The starting design is a nanobody directed at EspG, an ESX secretion-associated protein from Nocardia. All structures and binding changes here come from a model that evaluates predicted interfaces, not from measurement.

Target sequence: MSESWALTDLEFKVLCDEYRQGEVPDPFTFTSRTRMADDYAFEVSETRRAMRTRFGGELGGFGGALAKPDIVVTLQAWDDQDFDNPKARTRAYAIRQRARGFVVTQRPGETMDHSGGFDIVGCDPRALADTVLGLVPFARAGRLPDMPIPDPAVVTDRGHGPGLSFISDNDDDYSSAYTATFLNTPATGTGYVQVTQGRSKFGPRGIVEMGLLWRDLPDDGRYVIPLGQPEPSATAMGTKRMIEWVDEQVAVVVARLDRNMETEE

Starting nanobody: EVQLVESGGGLVQPGRSLTLSCAASGFTFVISRLGWYRQAPGKQRELVAAIIMRLTTYADSVKGRFTISRDNAKNSIYLQMNSLRPEDTALYYCARLRLSYSRNEALYWGQGTQVTVSS

Numbering is sequential along each chain, with no antibody scheme, and residues belong to the binder unless marked as the target's.

All three binding loops meet EspG. In CDR1, V30 rests on target I149, and I31 on target L213 and I225. In CDR2, R54 hydrogen-bonds to the backbone of target N184, while L55 lies against target W78, D80 and F83. CDR3 sets L99 against target Y192 and L227, and Y101 against target W78 and F83. This design is the first baseline, and each candidate is built from and compared with the best one so far.

## Candidate 1: S102Y

In CDR3, S102 hydrogen-bonds to target R91 and the backbone of target P27. What happens with tyrosine in its place?

Prediction: The candidate underperforms in silico, and the baseline stays. The model cannot place it reliably, so its contacts are unknown. The ring may be too bulky for the space serine occupies.

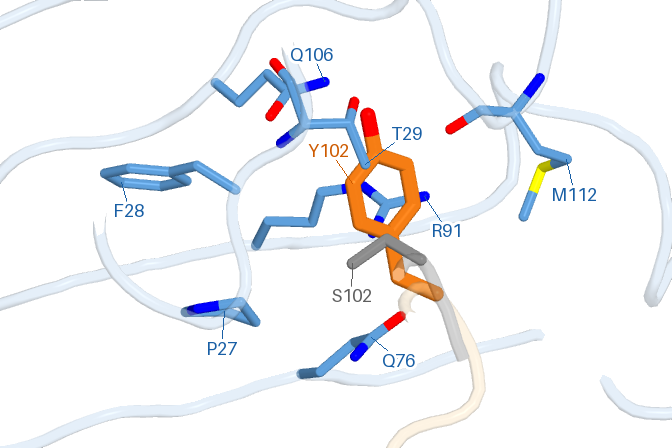
S102Y is overlaid on the earlier pose, with the old side chain gray, the new one orange, and target residues including P27 and R91 blue. Each close-up shows one of several predicted models, with close polar atoms joined by dashes; the discussion ignores those that don't recur across predictions.

## Candidate 2: R33F

R33 in CDR1 has no steady contact with the target. How does phenylalanine compare?

Prediction: Predicted affinity is higher, and R33F joins the baseline. F33 meets target F83. Elsewhere, V30 reaches target P150, T57 hydrogen-bonds to target D84, and the L99 backbone bonds to target Q76. A hydrophobic ring probably suits this aromatic patch better than a flexible, charged chain.

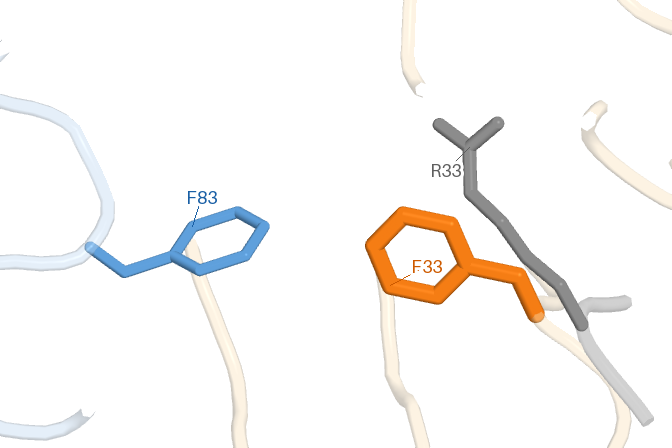
R33F is shown with target F83.

## Candidate 3: R98N

R98 in CDR3 forms a salt bridge with target D26. What does neutral asparagine do here?

Prediction: The substitution is expected to hurt, so R98 stays. N98 still hydrogen-bonds to target D26, but that probably cannot replace the attraction between opposite charges.

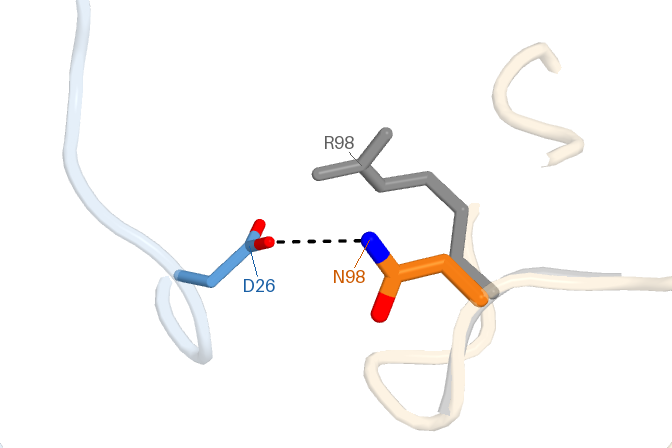
R98N appears beside target D26.

## Candidate 4: F29K and R54H

F29 in CDR1 rests on target P152. R54 lies along target residues L183 to P186 and bonds to the backbone of target N184. What if they become lysine and histidine, respectively?

Prediction: By the model, this candidate is far less likely to bind, and both substitutions are dropped. No dependable pose emerges. Losing the F29 ring might disturb CDR1, and histidine may lack arginine's reach, but their effects cannot be separated.

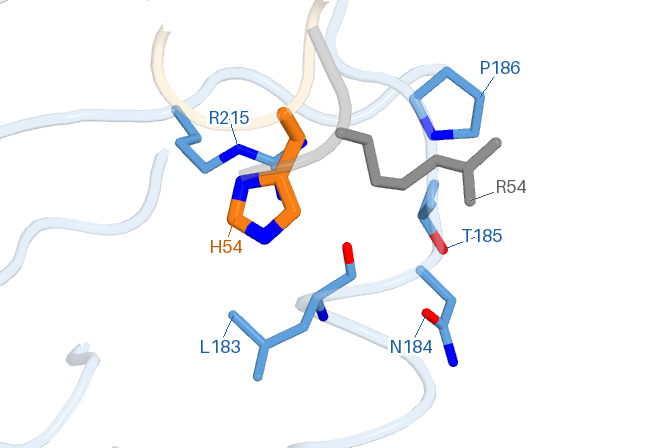
R54H is overlaid on the earlier pose near target L183, N184, T185, P186 and R215.

## Candidate 5: M53L and Y101F

M53 in CDR2 leans on target R215, while Y101 now touches target F83 and M112. How do leucine at 53 and phenylalanine at 101 fare?

Prediction: The pair outperforms the baseline in silico and is carried forward. L53 touches target L213 as well as R215, while F101 has no steady partner. S100 gains a hydrogen bond to target D26, though two backbone hydrogen bonds from CDR3 disappear, I31 leaves target L213, and R54 nears the like charge of target R215. Leucine's extra packing may help, but these mixed changes do not clearly explain the result.

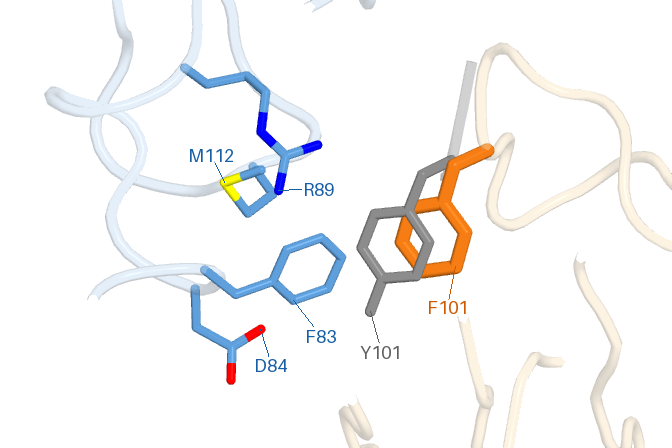
Y101F is shown with target F83, D84, R89 and M112.

## Candidate 6: I31V and S100R

I31 touches target I225. In CDR3, S100 sits against target D26 and P27, hydrogen-bonding to the former and, through its backbone, to target Q76 and Y192. What follows from valine at 31 and arginine at 100?

Prediction: Predicted affinity is lower, and neither is kept. V31 touches target L213, I225 and L227. R100 forms a salt bridge with target D26 and bonds to the backbone of target V24 and F28. These contacts look favorable and leave the decline unexplained.

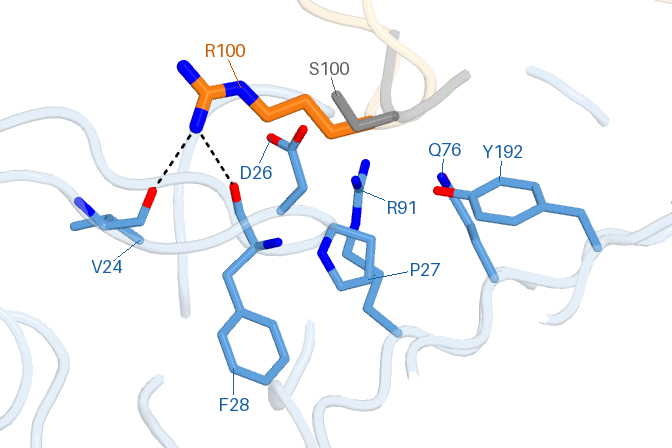
S100R appears among target residues including V24, D26, P27 and F28.

## Candidate 7: F27Y

F27 in CDR1 only grazes target D151 and P152. What is the effect of adding a hydroxyl to its ring?

Prediction: Tyrosine is expected to hurt, and F27 remains. Y27 just brushes target D151, and the L99 backbone gains a hydrogen bond to target Y192. The contacts offer no clear cause.

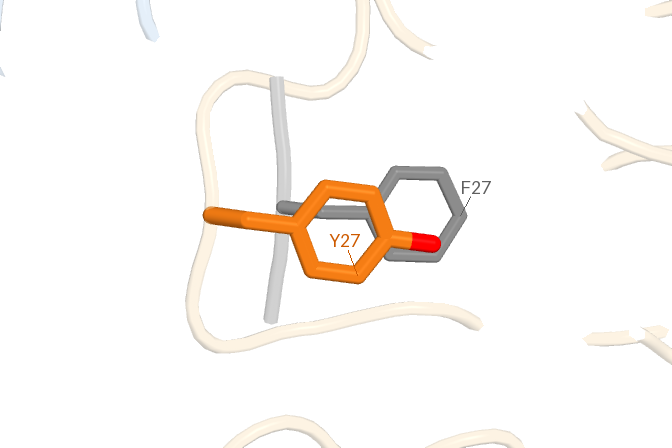
F27Y is shown with no target residue close enough to draw.

## Candidate 8: F33S

In the current baseline, F33 lies against target W78. How does a small, polar serine compare?

Prediction: Binding is less likely by the model, so F33 is retained. S33 has no steady target contact. Although some contacts form elsewhere, I52 loses target F83 and L53 loses target L213. Together with R33F, this suggests that the ring fills a hydrophobic space and supports neighboring packing.

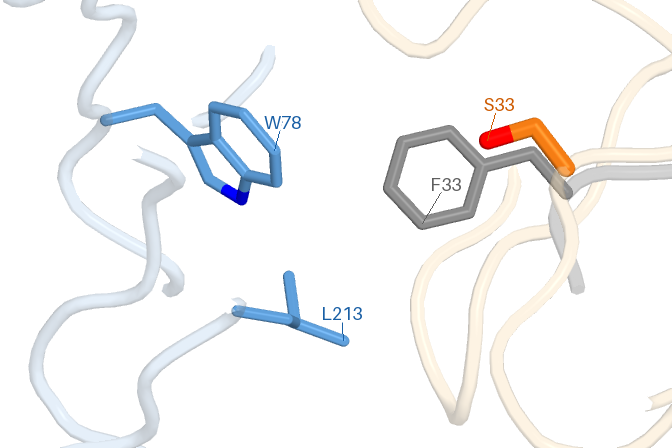
F33S is shown with target W78 and L213.

## Candidate 9: R54S

R54 touches target N184 and P186 and bonds to the former's backbone, but it also sits near positively charged target R215. What happens when serine replaces it?

Prediction: The candidate underperforms in silico, leaving R54 in place. S54 hydrogen-bonds to target R215 but gives up the contacts with target N184 and P186. Arginine's reach to that stretch seems to be worth more than relief from charge repulsion.

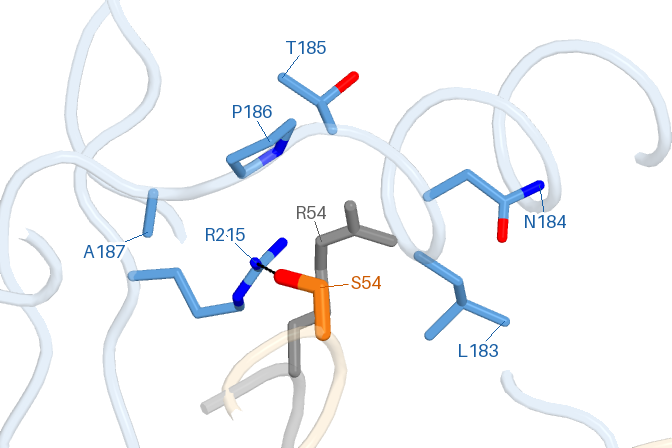
R54S appears with target residues L183 through A187 and R215.

## Candidate 10: L99M and R103Y

L99 rests on target Y192, and R103, also in CDR3, forms a salt bridge with target D113. What comes of methionine at 99 and tyrosine at 103?

Prediction: Together they lower predicted affinity, and the baseline holds. M99 touches target Y192 and L227, with backbone hydrogen bonds to target Q76 and Y192, while Y103 hardly reaches target D113. The lost salt bridge is a plausible cause, though neither substitution is tested alone.

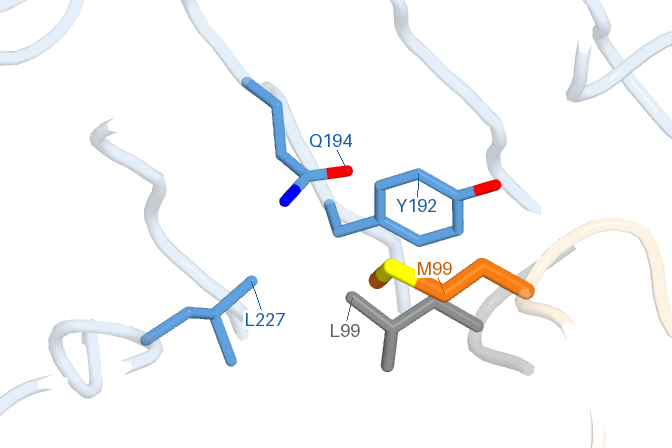
L99M is shown with target Y192, Q194 and L227.

## Candidate 11: I31Y

I31 makes a hydrophobic contact with target I225. How does the larger tyrosine fare there?

Prediction: It underperforms by a wide margin in silico, and I31 stays. Y31 lies against target G228 and Q229, bonding to the glycine's backbone. The pose shifts, separating V30, F33 and I52 from target I149, W78 and F83, respectively. The ring probably cannot fit where isoleucine sits and displaces the binder.

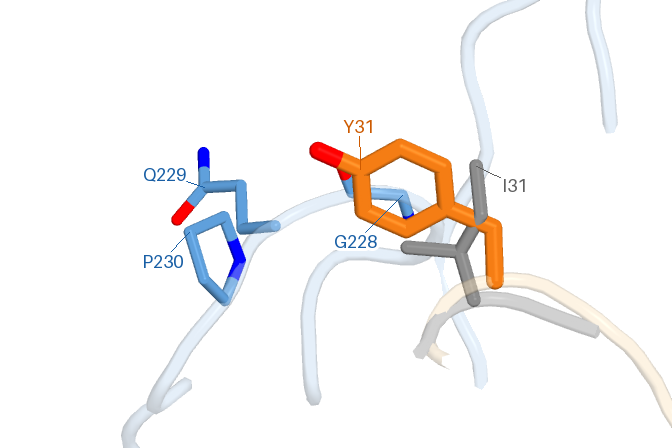
I31Y is shown near target G228, Q229 and P230, with the old binder overlaid on the new pose.

## Candidate 12: T57S and F101M

T57 in CDR2 touches target F83 and hydrogen-bonds to target D84, while F101 has no steady contact. What do serine at 57 and methionine at 101 bring?

Prediction: The pair is expected to help, and both enter the baseline. S57 still touches target F83 without the bond to target D84, and V30 loses target I149. M101 settles against target W78 and F83. Its flexible chain may fit these rings better than rigid phenylalanine, although the gain could come from either substitution.

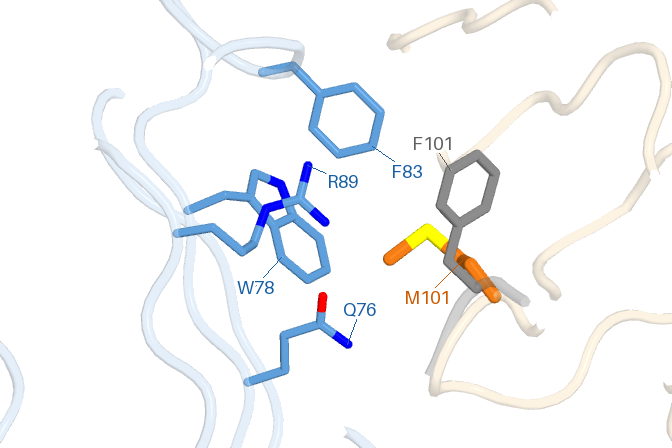
F101M appears with target Q76, W78, F83 and R89.

## Candidate 13: M101F and S102P

M101 contacts target W78 and F83, while S102 now has no steady partner. What if phenylalanine returns at 101, with proline beside it?

Prediction: Predicted affinity is far lower, and the pair is discarded. F101 keeps target F83 but not W78, and P102 touches target M112. Proline restricts the backbone and removes its amide hydrogen, so it may distort CDR3, but its share of the loss is unknown.

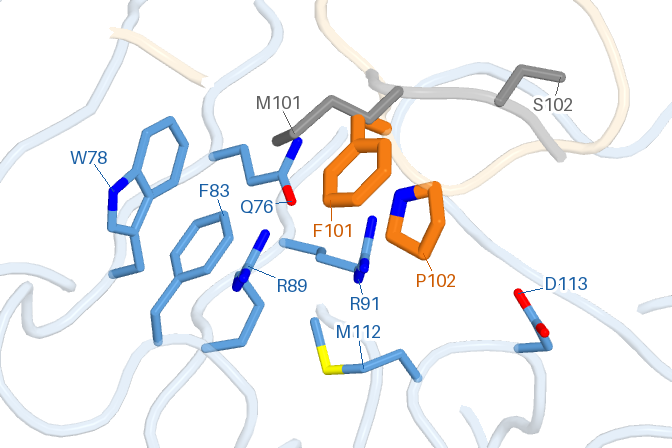
M101F and S102P are shown among target residues including W78, F83 and M112.

## Candidate 14: R98S and L99I

R98 pairs with the negative charge of target D26, and L99 lies against target Y192 and Q194. How do serine at 98 and isoleucine at 99 compare?

Prediction: The model rates this candidate less likely to bind, so the baseline stands. S98 has no steady contact, I99 touches target Y192 and L227, and S100 loses its contacts with target P27 and Y192. As with R98N, the missing salt bridge is a likely reason, though isoleucine may contribute.

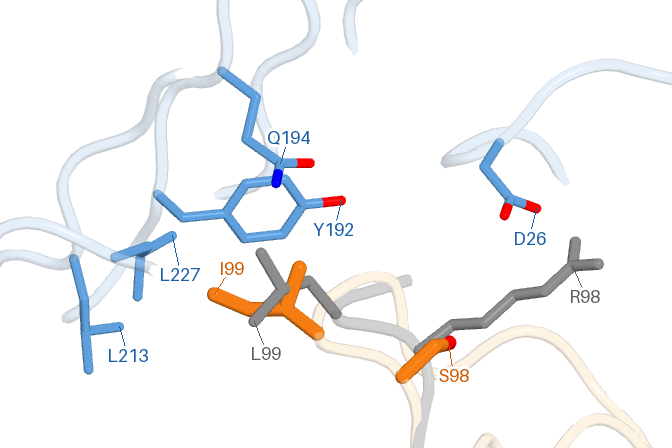
R98S and L99I appear with target D26, Y192, Q194, L213 and L227.

## What does this target want from a binder?

Candidate 12 is the best overall, far outperforming the start in silico with a confidently predicted interface. Its net substitutions are R33F, M53L, T57S and Y101M.

Final nanobody: EVQLVESGGGLVQPGRSLTLSCAASGFTFVISFLGWYRQAPGKQRELVAAIILRLTSYADSVKGRFTISRDNAKNSIYLQMNSLRPEDTALYYCARLRLSMSRNEALYWGQGTQVTVSS

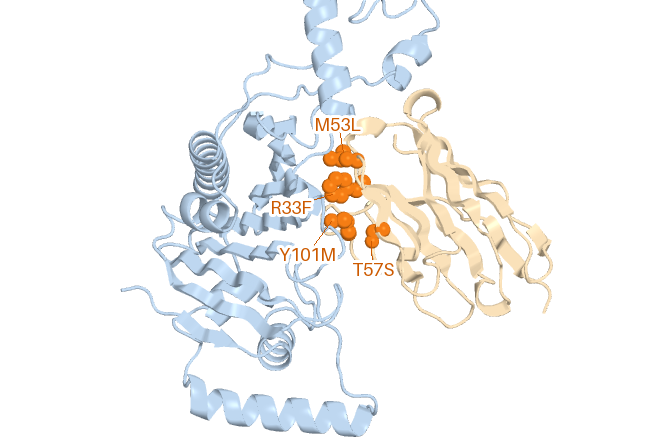
The final complex shows the target in pale blue and the binder in pale orange, with side chains that differ from the start as orange spheres.

The predictions favor hydrophobic cover for target W78 and F83, supplied by F33, I52, L55 and M101, with S57 alongside. The evidence is clearest for the ring at 33, since L53, S57 and M101 each arrive with a second substitution. Medium aliphatic side chains extend the interface, with I31 on target I225, L53 on target R215 and L99 on target Y192.

Around this packing, the model favors arginine at 98 for target D26, at 54 for target N184 and P186, and, less certainly, at 103 for target D113. Small, polar S100 adds hydrogen bonds to target D26 and Y192.

The predictions argue against tyrosine at 27, 31 or 102, serine at 33, and shorter replacements for those arginines. Lysine at 29, arginine at 100 and proline at 102 are also suspect, though each is tested only as part of a pair.